# Mutating an antibody Fv against a DUF4258 domain-containing protein

The target was a DUF4258 domain-containing protein from Euryarchaeota.

Target sequence: MEIYLTEHAKLRLKERNIELNEVVNIIKNPKMKFYDIRNRHLIAIGEREKKEGHYLIIAYDRVREGVEVVTVIDTSKSLEKIVSNRVNNARWIRL

Starting Fv, numbered sequentially along each chain: VH: EVQLQQFGAELVKPGASVKISCKASGYTDDDEFNDWVKQSHGKSLEWIGDIFLGALVKVYNQKFKGKATLTVDKSSSTAYMELRSLTSEDTAIYYCARGLSRASFHWGQGTSVTVSS VL: DIVMTQSPSSLSVSAGEKVTMSCKSSQSLLDSDSGYNKLAWYQQKPGQPPKLLISGSSKRKSGVPDRFTGSGSGTDFTLTISSVQAEDLAVYYCQNWNSGPITFGAGTKLELK

Structure prediction before any mutation:
């Protein structure tokens, strides 16, 4: 599986000091996985290894050669609240 | 490589229904979409709807709700589209396509449906 | 629904000439989070299904010759063929992959003189 980054995703990783390997590991073994019906992206969520109490929310696309990371959000907000808002608004389907 | 097999022709009478198939062979993935597209003679492509295979979530073009029903039999890797209450306006080539998040990468050869009295 | 407007409806050019064709969407196809445009280009030769040329407005599918270039952003997109060859005779469709129903343009037919 090859991993590609959009220019936006590259900027986000740099801004948030996020290592590519951490993103790859979460995509491969996510805590939670969703399909975003509205934007047609896959969503992977995982805990950050070196920043306790933080999560990465990764939007990515399946492409023929592998995956392309669209954007990454680092958050310490309640994961339960973020996820429930998106599911309740019929935007994310739990996978 | 994914290959999509469709049968070439269906001749049907007005008012009837037809169910056409699209069998996938080779590698398939739950993160794929199975799309159906209509092309009337000399006209553009119209998206009918798709199924996201990972969750069997169906999305239809509103124009085709009530006309088309999309299903998938995962055990045989076969997608189906049933068209009901056929009229001459349904005469077209119907393609199945397999895509990923950004585009349809694989297309079947199409099934020609002809509605004639 | 996002309306996709292609122009011109047909083009007739000599082999080796540069061709440009336009696709305009009624709403922006730019995903502001990613910077990608949810726009694809397909080639359809007579009697054949469509074939993907370009996704994300500018990314060529593997195996597509580099004479095909996609460009543009937001609502205005262009497909360019830098030196047209005989095998490029086809209808070219743009496709919206943004929210709502997927929609196609009416196509641009490319003919050689």

Every structure and outcome here came from a computer prediction, and none from a laboratory measurement.

## Design 1

The heavy-chain mutations were D to Q at position 31 and R to K at position 102. Predicted binding got worse than that of the parent, the best design so far, here the starting Fv.

Heavy-chain D31 had formed salt bridges with target K33 and R62, and heavy-chain R102 with target D61 and E68. Disturbing these charge pairs plausibly hurt, but the mutant could not be placed reliably.

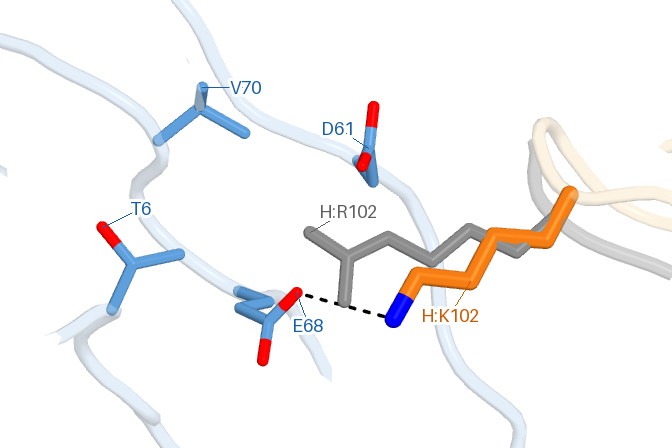
Heavy-chain R to K at position 102, with the old side chain gray, the new one orange, and target T6, D61, E68 and V70 blue. Throughout, dashed lines are the polar contacts of just the one model drawn; the discussion ignores those that don't recur across predictions.

## Design 2

Heavy-chain H to Y at position 106 came with light-chain D to E at position 33. The change was predicted to be affinity-neutral.

The tyrosine kept histidine's hydrogen bond to target R64. Light-chain E33 only grazed target H8, losing a backbone hydrogen bond, and heavy-chain D31 lost its salt bridge to target R62. Neither mutation was kept.

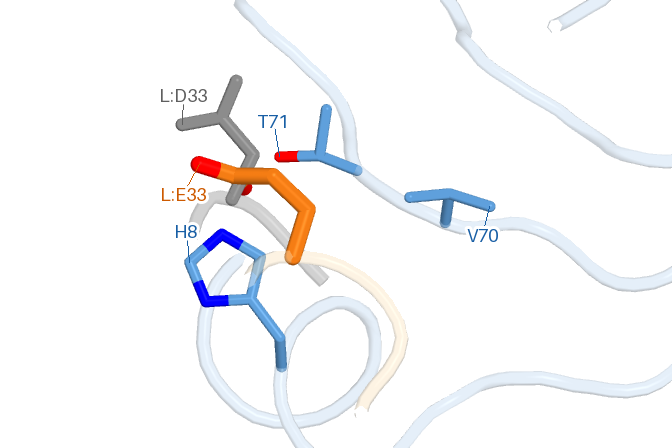
Light-chain D to E at position 33, beside target H8, V70 and T71.

## Design 3

This design combined heavy-chain G to R at position 54 and R to F at position 102 with light-chain I to D at position 102. It was modelled as a far weaker binder than the parent.

Phenylalanine could not replace arginine's salt bridges to target D61 and E68, a likely cost. With no trustworthy pose, the effects of the two new charges remained unknown.

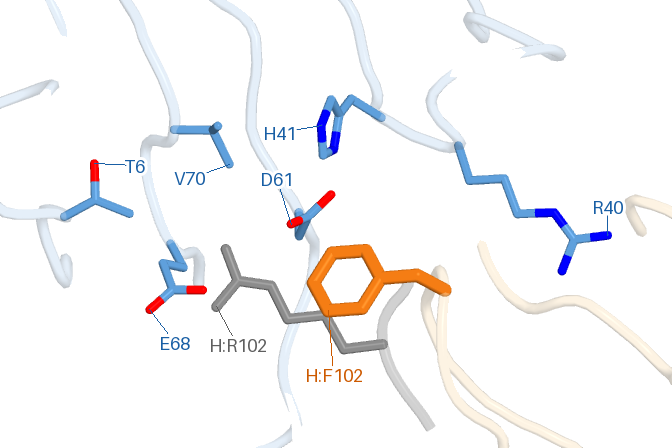
Heavy-chain R to F at position 102, near target R40, H41, D61 and E68.

## Design 4

With heavy-chain F to Y at position 33 and G to A at position 54, plus light-chain S to A at position 57, predicted binding got better.

Heavy-chain F33 had rested against target Y35. Tyrosine kept that contact, added a hydrogen bond to it and also packed against target R40. Heavy-chain A54 only brushed target L95 and light-chain A57 had no steady partner, so the added hydroxyl was the likeliest contributor, though not tested alone. This design became the parent.

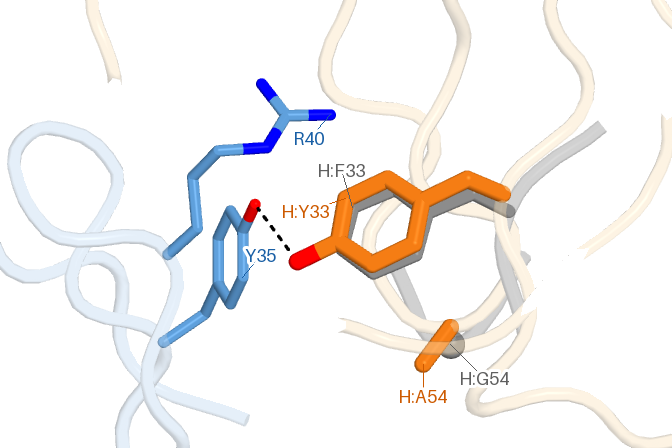
Heavy-chain F to Y at position 33 and G to A at position 54, with target Y35 and R40.

## Design 5

The light-chain mutations were D to Y at position 33, K to T at position 59 and K to D at position 61. Together they left computed affinity about the same.

Light-chain D61 gained a salt bridge to target R64. However, light-chain Y33 only skimmed the surface, and T59 lost lysine's faint contact with target Y4. A gain and a cost may have cancelled. The parent stayed.

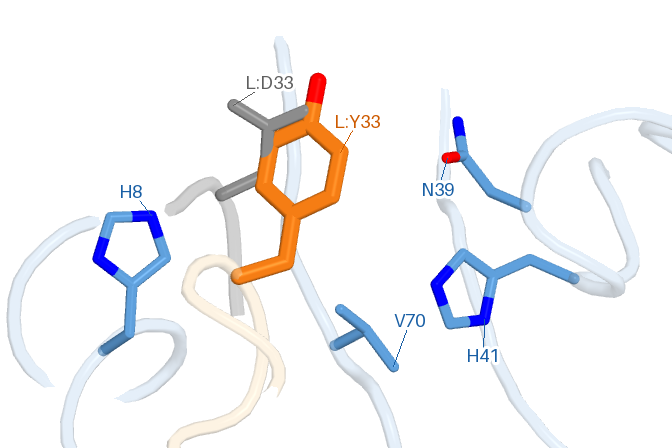
Light-chain D to Y at position 33, near target H8, N39, H41 and V70.

## Design 6

Heavy-chain L to Y at position 100 was paired with light-chain K to T at position 59. The result was a weaker predicted binder than the parent.

Tyrosine extended leucine's packing against target R62 and V63 to R64, but the pose shifted. Heavy-chain R102 lost its salt bridge to target D61 and approached target R40, an exchange of attraction for repulsion that may have outweighed the extra packing.

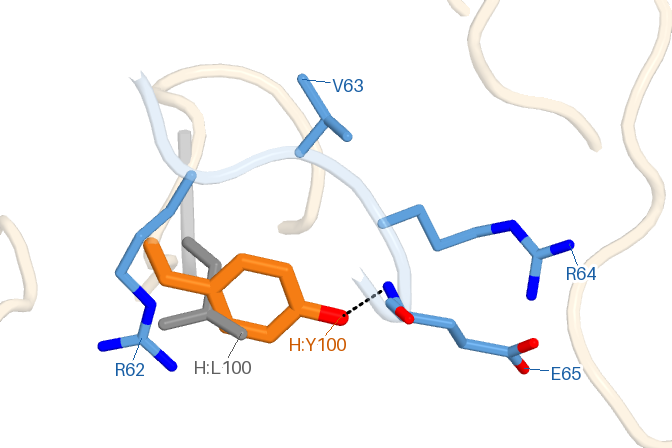
Heavy-chain L to Y at position 100, with target R62, V63, R64 and E65 and the parent overlaid on the new pose.

## Design 7

Heavy-chain L to Y at position 100 returned, now with light-chain K to D at position 61. Modelled binding improved.

The tyrosine retained leucine's packing and hydrogen-bonded to target R62. Light-chain D61 formed a salt bridge with target R64, where lysine had made no steady contact. Read alongside designs 5 and 6, this suggested that light-chain D61 helped and T59 hurt, leaving the tyrosine's own share uncertain. Both mutations were carried forward.

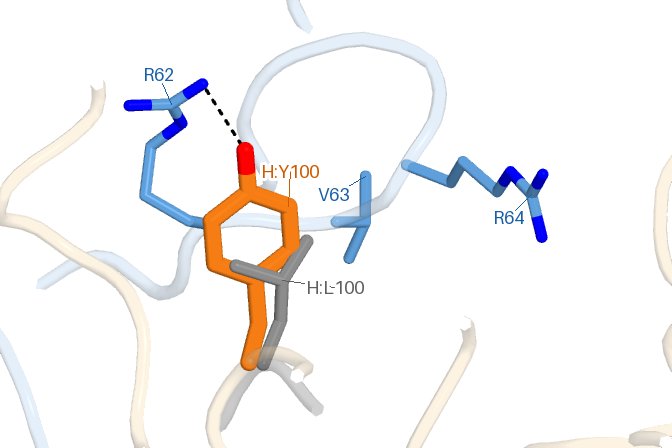
Heavy-chain L to Y at position 100, beside target R62, V63 and R64.

## Design 8

The heavy-chain mutations were D to F at position 29, Y to F at position 100 and R to G at position 102. They sharply reduced predicted affinity.

Each removed a polar interaction: position 29's salt bridge to target R62, position 100's hydrogen bond to the same residue, and position 102's salt bridges to target D61 and E68. The pose shifted, and new contacts with target R40 apparently could not compensate.

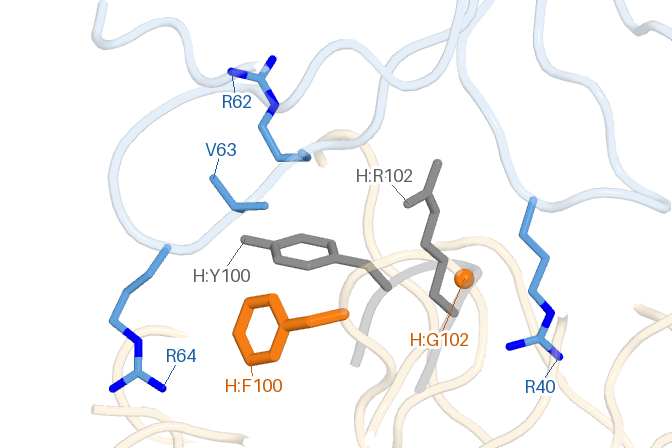
Heavy-chain R to G at position 102 and Y to F at position 100, with target R40, R62, V63 and R64 and the parent overlaid on the new pose.

## Design 9

Heavy-chain R to K at position 102 joined light-chain D to S at position 31 and D to Q at position 61. This variant was predicted to bind much like the parent.

In a shifted pose, the lysine sat near target R40 without arginine's salt bridges. Light-chain S31 hydrogen-bonded to target E68, perhaps compensating, while light-chain Q61 held target R64 by a hydrogen bond instead of a salt bridge. Arginine was thus replaceable in this combination, but the parent was retained.

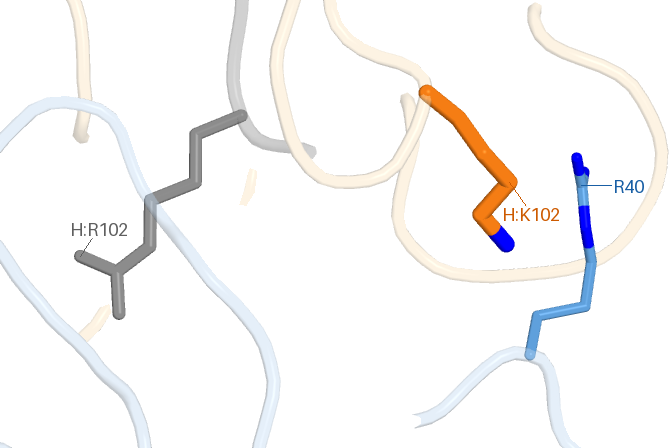
Heavy-chain R to K at position 102, with target R40 and the parent overlaid on the new pose.

## Design 10

With heavy-chain A to D at position 55, plus light-chain D to E at position 31 and S to A at position 34, predicted binding got much worse.

Heavy-chain A55 had grazed target I93 and L95, hydrophobic neighbors that might disfavor a carboxylate. Light-chain S34 had leaned on target V70, and light-chain D31 had brushed target H41. No dependable pose emerged to show which mutation mattered.

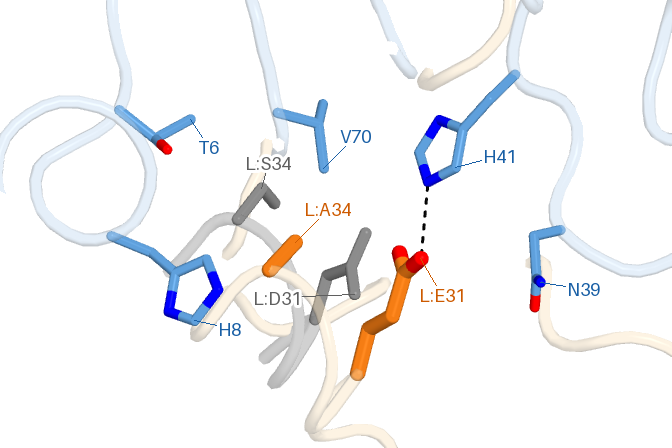
Light-chain S to A at position 34 and D to E at position 31, near target H8, H41 and V70.

## Design 11

Heavy-chain F to R at position 105 came with light-chain D to S at position 61. The pair greatly lowered computed affinity.

Both parent residues had engaged target R64, one by packing and one by a salt bridge. Serine lost contact, and arginine placed a like charge beside R64, probably repelling it. Heavy-chain R102 also lost its salt bridge to target D61.

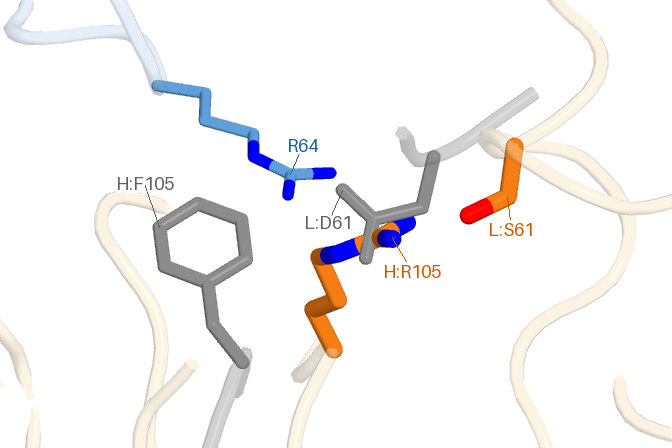
Heavy-chain F to R at position 105 and light-chain D to S at position 61, with target R64.

## Design 12

Heavy-chain F to L at position 52 and light-chain S to R at position 99 gave a much weaker predicted binder than the parent.

Phenylalanine had spanned target Y35 and L42, whereas the smaller leucine reached only Y35. The new arginine packed against target R38, which serine had merely brushed. Either reduced hydrophobic coverage or the added positive charge could have been responsible.

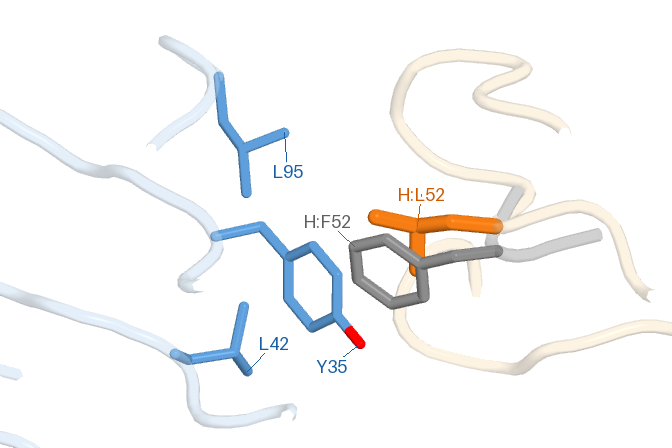
Heavy-chain F to L at position 52, among target Y35, L42 and L95.

## Design 13

With heavy-chain S to V at position 101 and light-chain P to V at position 101, predicted binding got better.

The heavy-chain valine kept serine's packing against target R40 and also reached target D61. The light-chain valine made no steady contact, but its neighbor G100 gained a backbone hydrogen bond to target R40, perhaps because removing proline freed the loop. Heavy-chain D31 lost its salt bridge to target K33. This design became the parent.

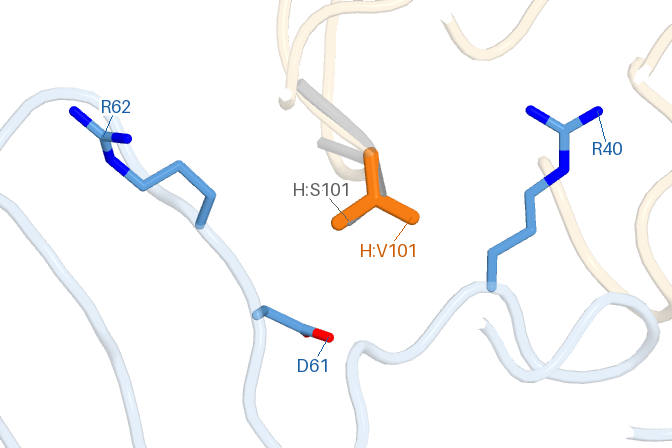
Heavy-chain S to V at position 101, beside target R40, D61 and R62.

## Design 14

The heavy-chain mutations were Y to F at position 33 and F to Q at position 105. They were predicted to reduce affinity greatly.

Reverting position 33 removed its hydrogen bond to target Y35 and its packing against target R40. Glutamine still lay against target R64, but offered no aromatic face to that positive side chain. Heavy-chain Y100 also lost its hydrogen bond to target R62, so several losses probably added up.

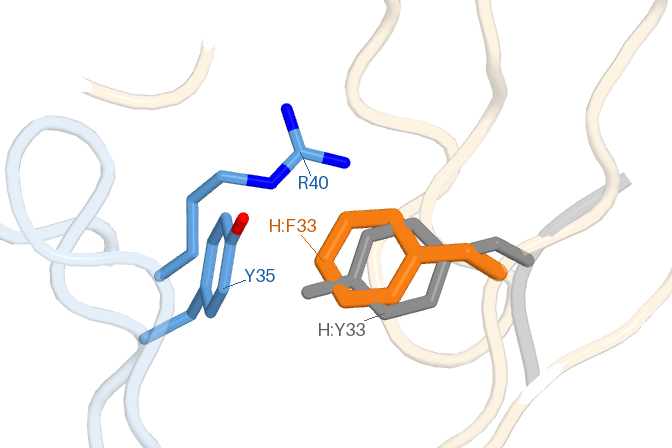
Heavy-chain Y to F at position 33, with target Y35 and R40.

## Design 15

Heavy-chain Y to P at position 100 was combined with light-chain D to Y at position 31. The variant was modelled as a far weaker binder than the parent.

Proline still touched target R62 but lost the hydrogen bond to it and the packing against V63 and R64. Its rigidity may also have distorted the loop, and the pose shifted. Light-chain Y31 engaged target H41, E68 and V70 without rescuing the design.

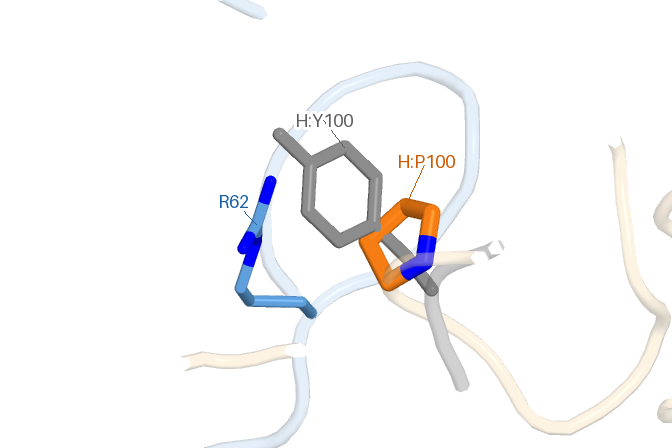
Heavy-chain Y to P at position 100, with target R62 and the parent overlaid on the new pose.

## Design 16

With heavy-chain D to M at position 50 and light-chain S to G at position 99, computed binding got much worse.

Aspartate had formed a salt bridge with target R40, while neutral methionine instead settled against target Y35. Light-chain position 99 only grazed target R38 before and after, making the lost charge pair the likelier cause.

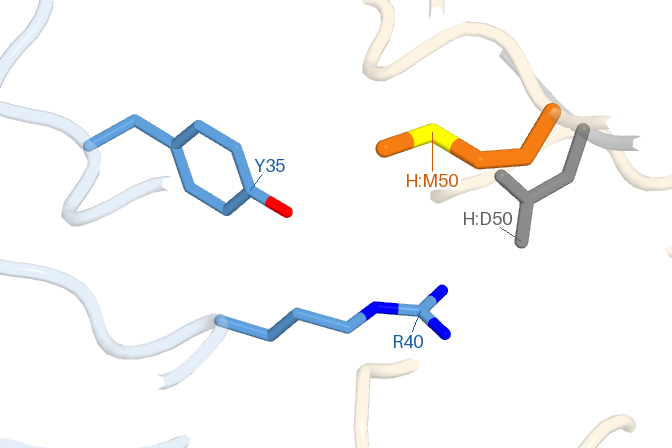
Heavy-chain D to M at position 50, with target Y35 and R40.

## Design 17

The heavy-chain mutations were Y to F at position 33, A to F at position 54 and F to L at position 105. Predicted affinity fell steeply.

Heavy-chain F33 kept its packing but lost the hydrogen bond to target Y35. The leucine still met target R64, and heavy-chain F54 added packing against target L95. As in design 14, the hydroxyl at 33 and the ring at 105 disappeared together, so either loss could have mattered.

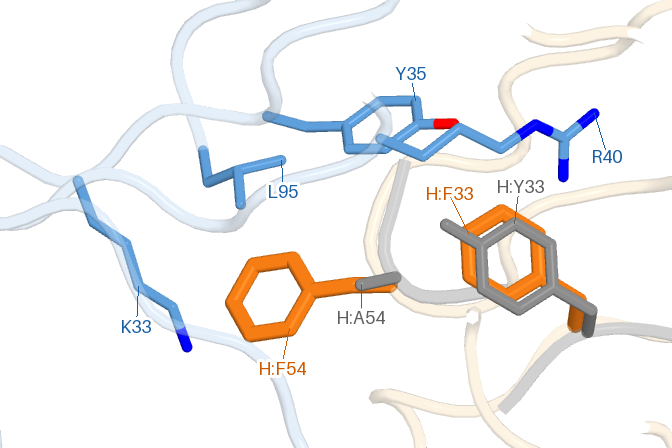
Heavy-chain Y to F at position 33 and A to F at position 54, near target K33, Y35, R40 and L95.

## Design 18

Heavy-chain Y to K at position 33 and R to E at position 102 came with light-chain G to W at position 100. This was a far weaker predicted binder than the parent.

Lysine lost tyrosine's hold on target Y35. Glutamate gave up the salt bridges to target D61 and E68 and sat near the like-charged E65. Tryptophan packed against target R38 but lost glycine's backbone hydrogen bonds to R38 and R40. All three plausibly contributed.

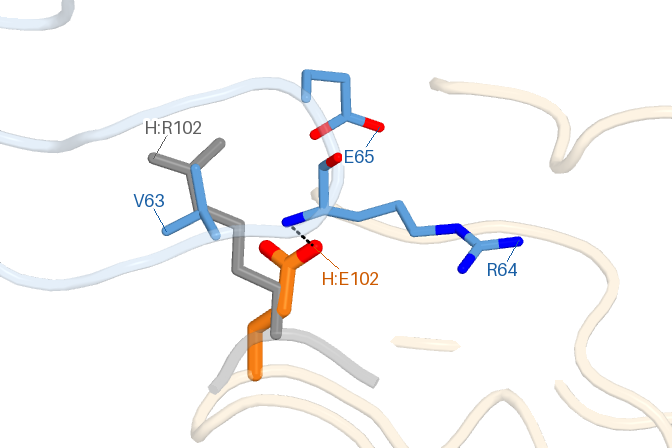
Heavy-chain R to E at position 102, with target V63, R64 and E65 and the parent overlaid on the new pose.

## What the predictions favor

Design 13 was the best overall, with a confidently modelled interface and far better predicted binding than the start. It carried heavy-chain Y33, A54, Y100 and V101 and light-chain A57, D61 and V101.

Final sequence: VH: EVQLQQFGAELVKPGASVKISCKASGYTDDDEYNDWVKQSHGKSLEWIGDIFLAALVKVYNQKFKGKATLTVDKSSSTAYMELRSLTSEDTAIYYCARGYVRASFHWGQGTSVTVSS VL: DIVMTQSPSSLSVSAGEKVTMSCKSSQSLLDSDSGYNKLAWYQQKPGQPPKLLISGASKRDSGVPDRFTGSGSGTDFTLTISSVQAEDLAVYYCQNWNSGVITFGAGTKLELK

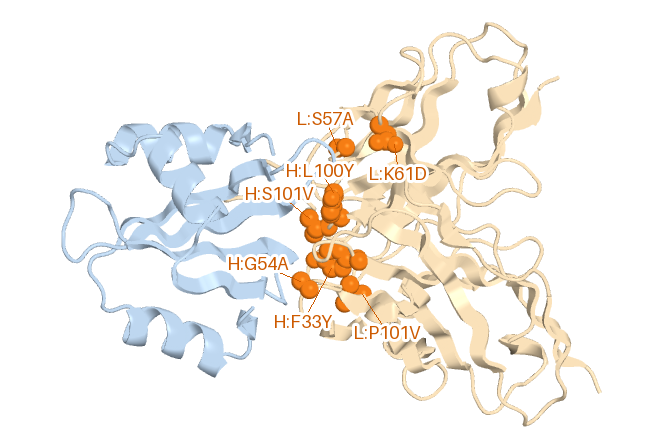
The whole final complex, with the target pale blue, the binder pale orange and side chains that differ from the start as orange spheres.

The predictions favored meeting the target's arginines with both acids and aromatic rings. Target R40 paired with heavy-chain D50 and lay against heavy-chain Y33 and light-chain W97. Target R62 engaged heavy-chain D29, D31 and Y100, while target R64 engaged light-chain D61 and heavy-chain F105.

Around target Y35, they favored a hydrogen-bonding tyrosine at heavy-chain position 33 and a phenylalanine at 52 that also reached target L42. Heavy-chain R102 suited the acidic target D61 and E68, although lysine was tolerated in one combination. Near target R40, heavy-chain V101 supplied compact packing and light-chain G100 a backbone hydrogen bond.

Because mutations always came in groups, these preferences were inferences. The predictions argued against stripping out charge pairs, placing a positive charge beside target R64, putting proline at heavy-chain position 100, or trading polar interactions for bulk alone.